Interviewer: The target is a bacterial transposase zinc-ribbon domain-containing protein: MGAKAKFSEGWCYETLREARWPNGTICPYCGQGRVTTHTRFTNTPRHRYLCLDCRRTFSDLTGTPFARTNLPLSTWFFCLQLSGQGLRTSELARELRVKWDTLLYMQRRLTLPLNRPGLIRRLREAAQEIQSE

The starting binder is a nanobody, numbered sequentially rather than by an antibody scheme: QVQLVETGGGLVQAGGSLRLSCVASGGTFDVRRMGWFRQAPGKERDFVAGIFVKSDYTYYQDSVKGRFTISRDNAKNTVYLQMNSLKPEDTAVYYCKARFRNASEGTGSSTVWGRGTLVTVSS

Modelled complex:
Amino acid sequence: MGAKAKFSEGWCYETLREARWPNGTICPYCGQGRVTTHTRFTNTPRHRYLCLDCRRTFSDLTGTPFARTNLPLSTWFFCLQLSGQGLRTSELARELRVKWDTLLYMQRRLTLPLNRPGLIRRLREAAQEIQSE
Amino acid sequence: QVQLVETGGGLVQAGGSLRLSCVASGGTFDVRRMGWFRQAPGKERDFVAGIFVKSDYTYYQDSVKGRFTISRDNAKNTVYLQMNSLKPEDTAVYYCKARFRNASEGTGSSTVWGRGTLVTVSS
């Protein structure tokens, strides 16, 4: 029947950073690794960065399907965890406690043919591996 | 080849404390996460606590929050579980788990388990 894992926002952001930047944070605009973290954001789940090469700022979500939305990252992780379980759309929306339109938006964002290096696959694996029951 | 060895288990009365240790040896320590799990007789292995090695971010099963603390010592390649206010329901074999970075991005991560240490909490 569905997964019992509970995702805190902190855990989700740590997992996203681990999957996205295994060898250190990389600027999504110029591809360089010379970035610094804004110190006032280090004690919050979502971090922000300054690229020292191109001088643009970005966050953990910039360039991912999760950007520019009011949905908590935990809701996205729960969606990934339940994906592939054969649930009807109405059942999935109920489990996620989101409106139908919100779920369709989420599914569209997750399936867009973006230049992703396998990020969604790795996050789905991580969300499904946390199940201890 | 990394090996994990748990120590610190034993018999303790309810309300007491124990400190478990998990020492990692036998290889490079490109470890991403470490954690503790437990298995009571006849039950499935259950998550207890975890730590992200790079950031030291910790996370806990709800039933142990405020009572258990996971920590680590980089100098000793050791992770700890401080268990306070122990209850009989905490009786289980406690296992240490480590996850390592794979040599390849496309293959996922490697997992190693320790052999476990028994904790018995009496009334």

Where does it sit?

Designer: Its CDR2 covers a target helix around W11, E14 and T15. CDR1 reaches the target's E18 and P22, and CDR3 its N23 and E129. All structures and binding changes here are computed, not measured.

Interviewer: In the binder, R33 hydrogen-bonds to T15 and forms a salt bridge with E18, F52 lies against W11, E14 and T15, and G106 in CDR3 has no steady partner. Gain, loss or no change from R33I+F52N+G106N?

Designer: A large predicted loss, with no reliable pose. Removing a charge pair and an aromatic face together probably leaves too little to hold the helix. The starting design remains our template, the best so far.

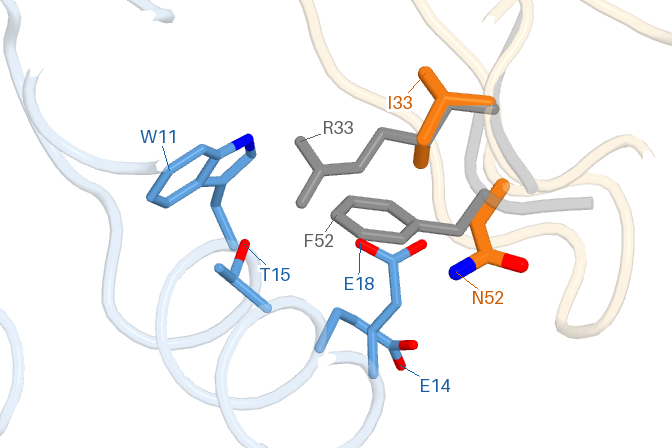
R33I+F52N laid onto the template's pose near target W11, E14, T15 and E18, with old side chains gray, new ones orange and target residues blue. Only one of the repeated predictions is pictured each time, with dashes for its possible hydrogen bonds; the discussion ignores those that don't recur across predictions.

Interviewer: The binder's Y57, in CDR2, touches G10, W11 and E14 and hydrogen-bonds to S8 and the W11 backbone. Is changing it along with F52, in F52L+Y57T, expected to increase affinity?

Designer: No, a large decrease is expected, and the binder's placement becomes uncertain. Leucine stays hydrophobic but lacks a flat ring, while threonine's hydroxyl probably cannot reach as far as tyrosine's.

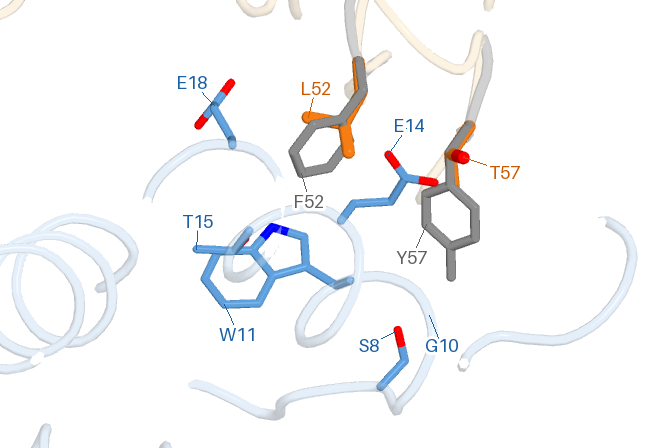
F52L+Y57T laid onto the template's pose, with target S8, G10, W11 and E14.

Interviewer: R33K+F52D+R99H changes two of those helix contacts, plus CDR3's R99, which pairs with target E129. Where does it stand relative to the template?

Designer: Far behind in predicted binding, without a dependable pose. Lysine keeps the positive charge, but histidine is mostly neutral, and aspartate may be repelled by the target's E14 and E18.

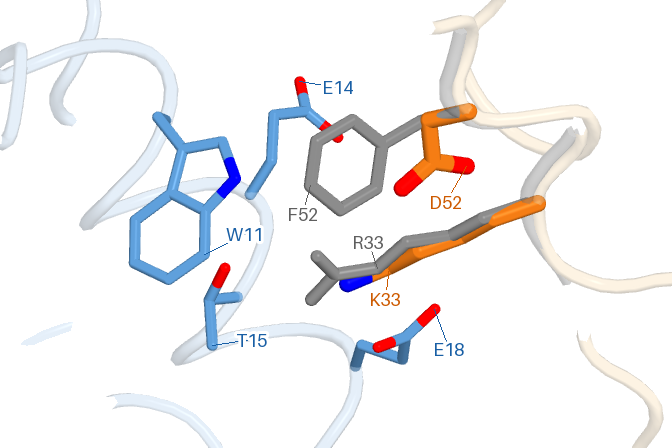
R33K+F52D laid onto the template's pose, with target W11, E14, T15 and E18.

Interviewer: R33S+R99L replaces the arginines paired with target E18 and E129. Gain, loss or no change?

Designer: A predicted loss. The binder adopts a different pose, where neither new residue keeps a steady contact. The salt bridges likely helped orient it, though their contributions can't be separated.

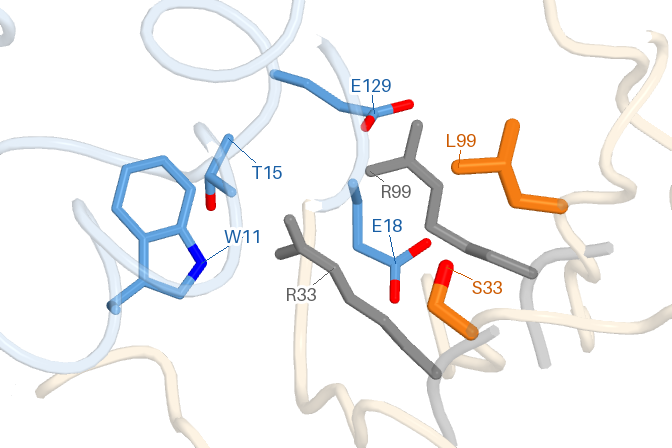
R33S+R99L, with target W11, T15, E18 and E129.

Interviewer: F52H+R99W alters the ring against target W11 and the arginine paired with E129. Should affinity rise?

Designer: No, it is expected to fall sharply, and no convincing pose emerges. Histidine may be too polar to replace phenylalanine, and tryptophan adds bulk with no charge to offer a glutamate.

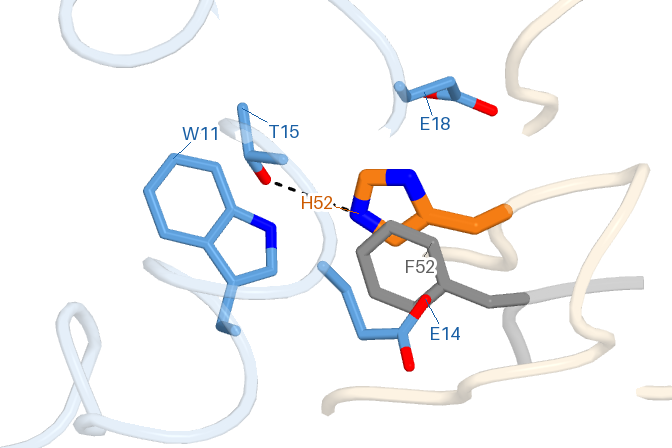
F52H, with target W11, E14, T15 and E18.

Interviewer: In CDR1, R32 rests against target P22, while V53 in CDR2 has no stable contact. Where does R32L+V53I stand?

Designer: Ahead in the prediction, so it becomes the template. L32 meets target E18, and I53 still has no steady partner. The pose shifts: framework F47 reaches target I130, CDR3's K97 pairs with E129, and R99 now pairs with E18, although R33 loses its hydrogen bond to T15. That resettling may explain the gain, but neither swap can be credited alone.

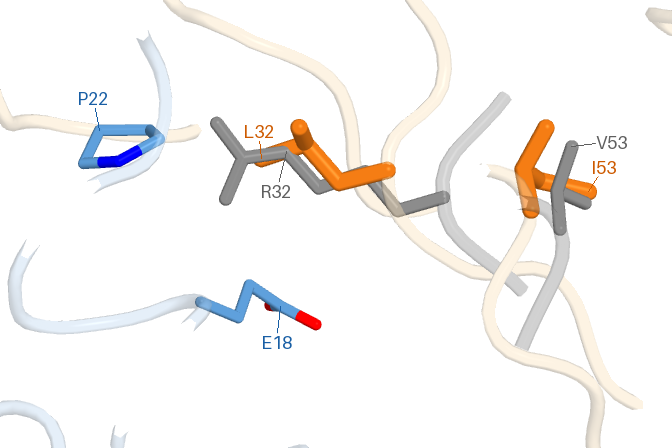
R32L+V53I, with target E18 and P22.

Interviewer: The binder's F52 now touches E18 too, and Y59 in CDR2 leans on target W11. Gain, loss or no change from F52N+Y59W?

Designer: A large computed loss, with no trustworthy pose. A bigger ring at 59 apparently cannot make up for a small polar residue at 52, and might itself crowd the site.

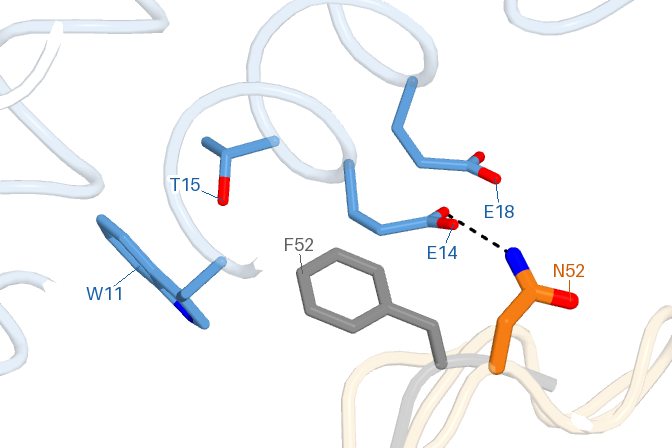
F52N, with target W11, E14, T15 and E18.

Interviewer: In CDR3, R99 has its salt bridge to target E18, and S109 has no lasting contact. Is R99L+S109V expected to increase affinity?

Designer: Yes, an increase is expected, and both swaps carry forward. L99 lies against target E18, V109 meets P22, and the binder's R33 gains a salt bridge to E129. Valine plausibly suits proline's nonpolar ring. R99L was earlier part of a loss, but here the template differs and R33 remains to pair with the glutamates.

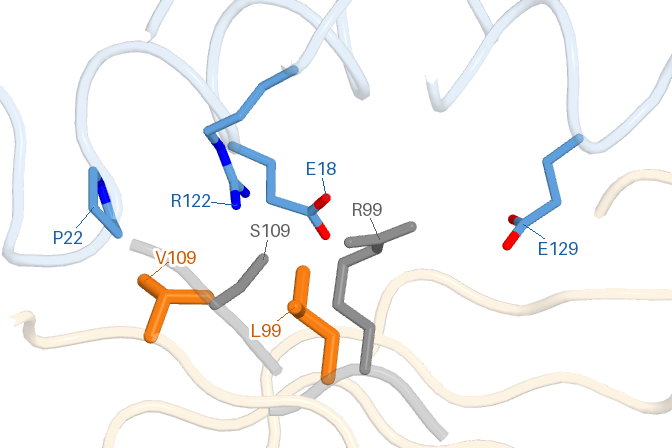
R99L+S109V, with target E18, P22, R122 and E129.

Interviewer: So R33 now bridges target E18 and E129, while Y57 still bonds to S8 and the W11 backbone. Where does R33Y+Y57H stand?

Designer: Far behind the template, as modelled, and it can't be placed reliably. Tyrosine cannot form those salt bridges, and histidine is probably too short to reproduce the hydrogen bonds.

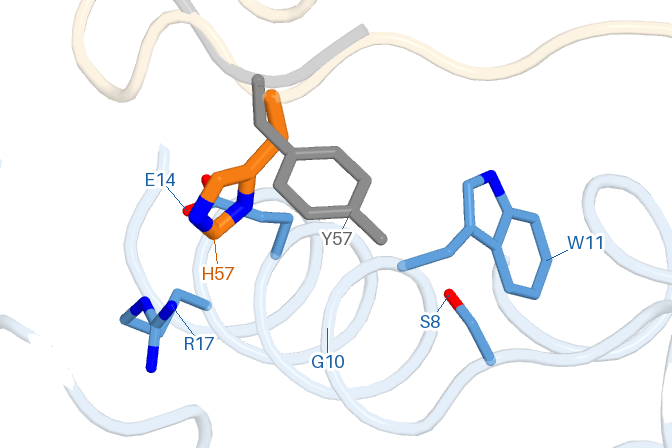
Y57H laid onto the template's pose, with target S8, G10, W11 and E14.

Interviewer: The binder's L32 only grazes E18 and P22, and its V109 sits against P22. Gain, loss or no change from L32R+V109I?

Designer: A large predicted loss. R32 touches target P22 and hydrogen-bonds to its backbone, but I109 has no steady contact. The pose shifts, separating R33 and framework F37 from target E129, and L99 from E18. The new hydrogen bond seems a poor trade for that wider fit.

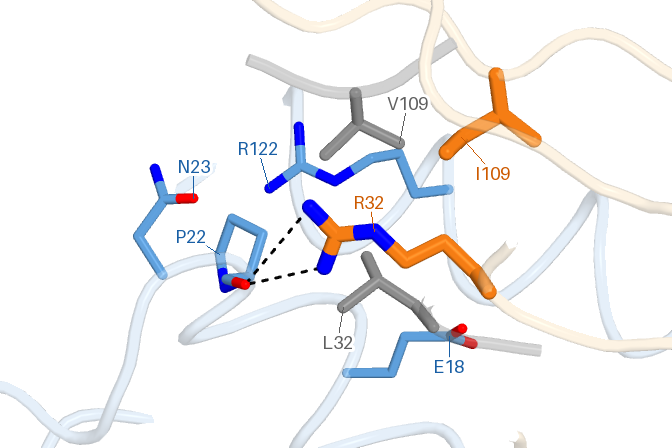
L32R+V109I, with target E18, P22, N23 and R122.

Interviewer: Y59R+K97E changes a ring touching target W11 and the lysine paired with E129. Is tighter binding expected?

Designer: No, much weaker binding is expected, with the pose unresolved. Glutamate at 97 would likely repel E129, and arginine may fit W11 less well than tyrosine does.

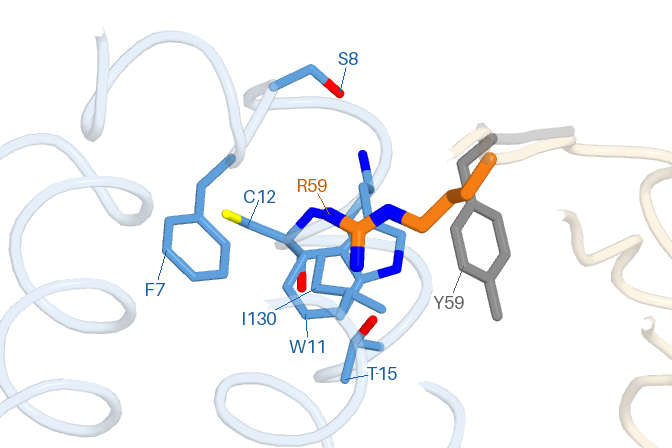
Y59R laid onto the template's pose, with target F7, W11, T15 and I130.

Interviewer: The binder's F52 covers the helix from W11 to E18, and its L99 also touches E18. Gain, loss or no change from F52S+L99V?

Designer: A large modelled loss, leaving no reliable contacts to inspect. Both side chains shrink, and serine in particular probably leaves a hollow against the helix.

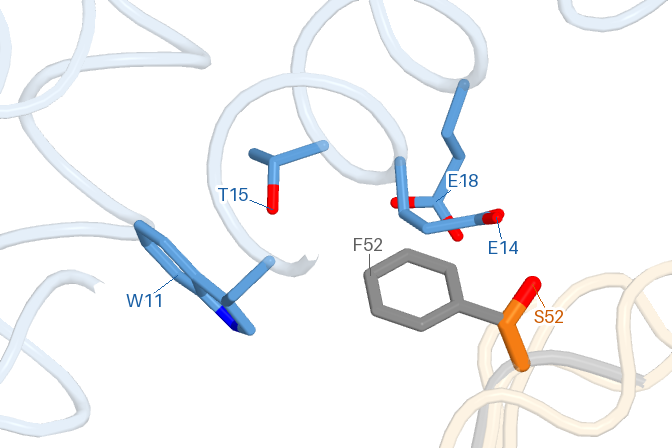
F52S laid onto the template's pose, with target W11, E14, T15 and E18.

Interviewer: F52V+Y59K replaces two rings that meet target W11. Where does that variant stand?

Designer: Far behind in predicted affinity, with no settled pose. Valine's small branched group and lysine's flexible chain presumably cannot supply the broad surfaces that suit tryptophan.

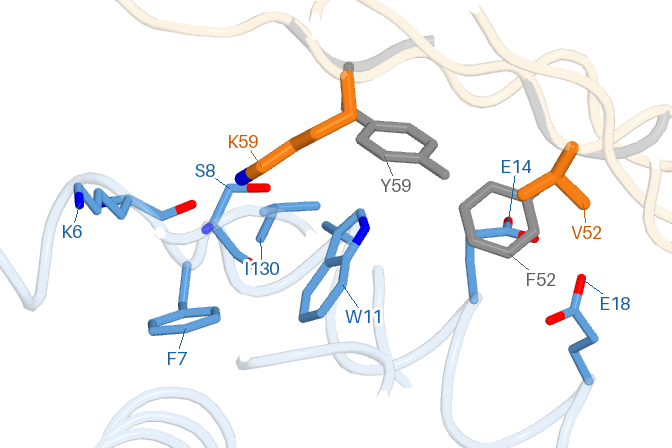
F52V+Y59K laid onto the template's pose, with target W11, E14, E18 and I130.

Interviewer: Within CDR3, L99 touches target E18, R101 rests against N23, and T111 has no consistent contact. Is L99I+R101V+T111S expected to increase affinity?

Designer: Yes, an increase is predicted, making this the template. V101 lies against target P22, I99 only brushes E18, and S111 has no steady partner. More nonpolar cover around the proline is a plausible reason, though no variant isolates it.

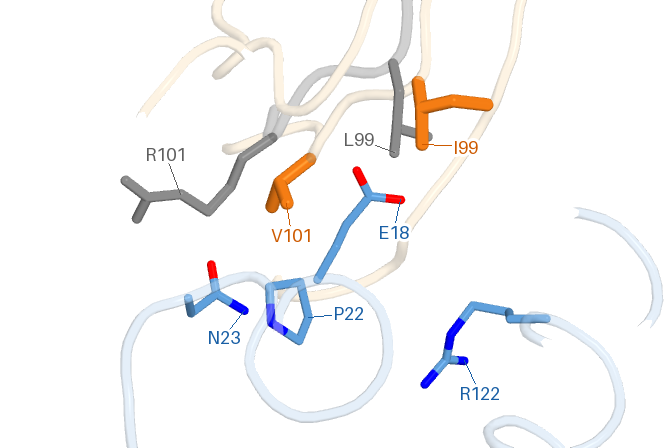
L99I+R101V, with target E18, P22, N23 and R122.

Interviewer: In CDR2, S55 hydrogen-bonds to target E14, and Y57 to S8 and the W11 backbone. V101 has its P22 contact. Where does S55N+Y57L+V101L stand?

Designer: Far behind the template, by prediction. N55 still bonds to E14 and L101 still touches P22. L57 keeps G10 and E14 but loses the hydrogen bonds and the W11 contact. Elsewhere, the binder's L32 leaves P22, and R33 loses its E129 bridge and its close fit against E18. The missing tyrosine is the likeliest cause, though the other swaps may contribute.

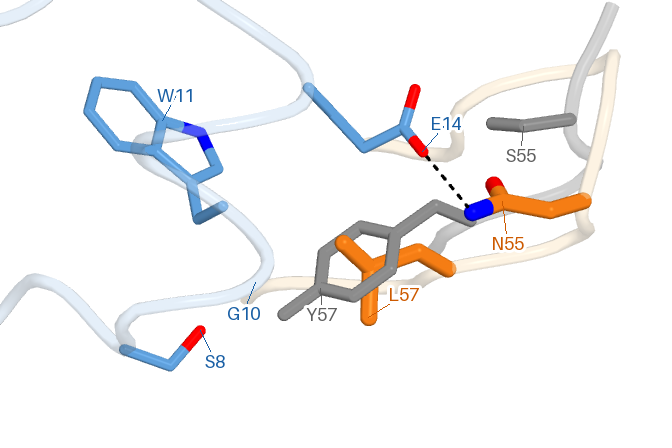
S55N+Y57L, with target S8, G10, W11 and E14.

Interviewer: Which design is best overall?

Designer: The one carrying R32L+V53I+R99I+R101V+S109V+T111S. It has a confidently modelled interface and is predicted to bind far better than the start: QVQLVETGGGLVQAGGSLRLSCVASGGTFDVLRMGWFRQAPGKERDFVAGIFIKSDYTYYQDSVKGRFTISRDNAKNTVYLQMNSLKPEDTAVYYCKAIFVNASEGTGVSSVWGRGTLVTVSS

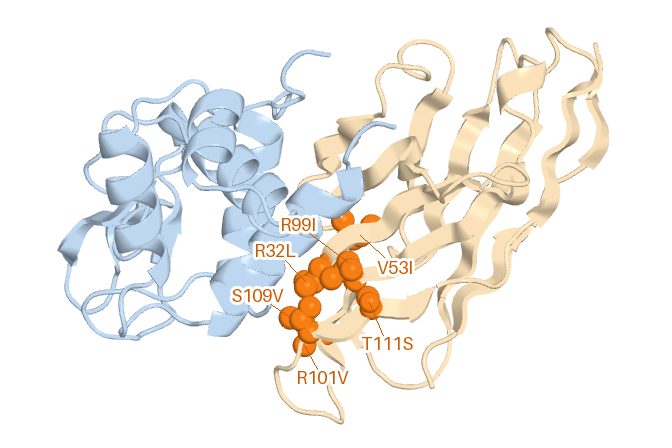
The whole final complex, with the target pale blue, the binder pale orange and side chains that differ from the start as orange spheres.

Interviewer: What does this target want from a binder?

Designer: The predictions favor an aromatic CDR2, with F52, Y57 and Y59 around the target's W11 and hydrogen bonds from Y57 and S55. They favor positive side chains facing its glutamates: R33 for E18 and E129, and K97 for E129. Around the target's P22 and E18 they favor compact hydrophobic residues, namely L32, V101 and V109, with leucine or isoleucine at 99. Framework F37 and F47 extend the interface to the target's E129 and I130.

They argue against replacing the CDR2 rings, giving up R33, placing acids near the target's glutamates, or restoring arginine at 32 while enlarging 109. Every variant combines swaps, so each single-position preference remains an inference.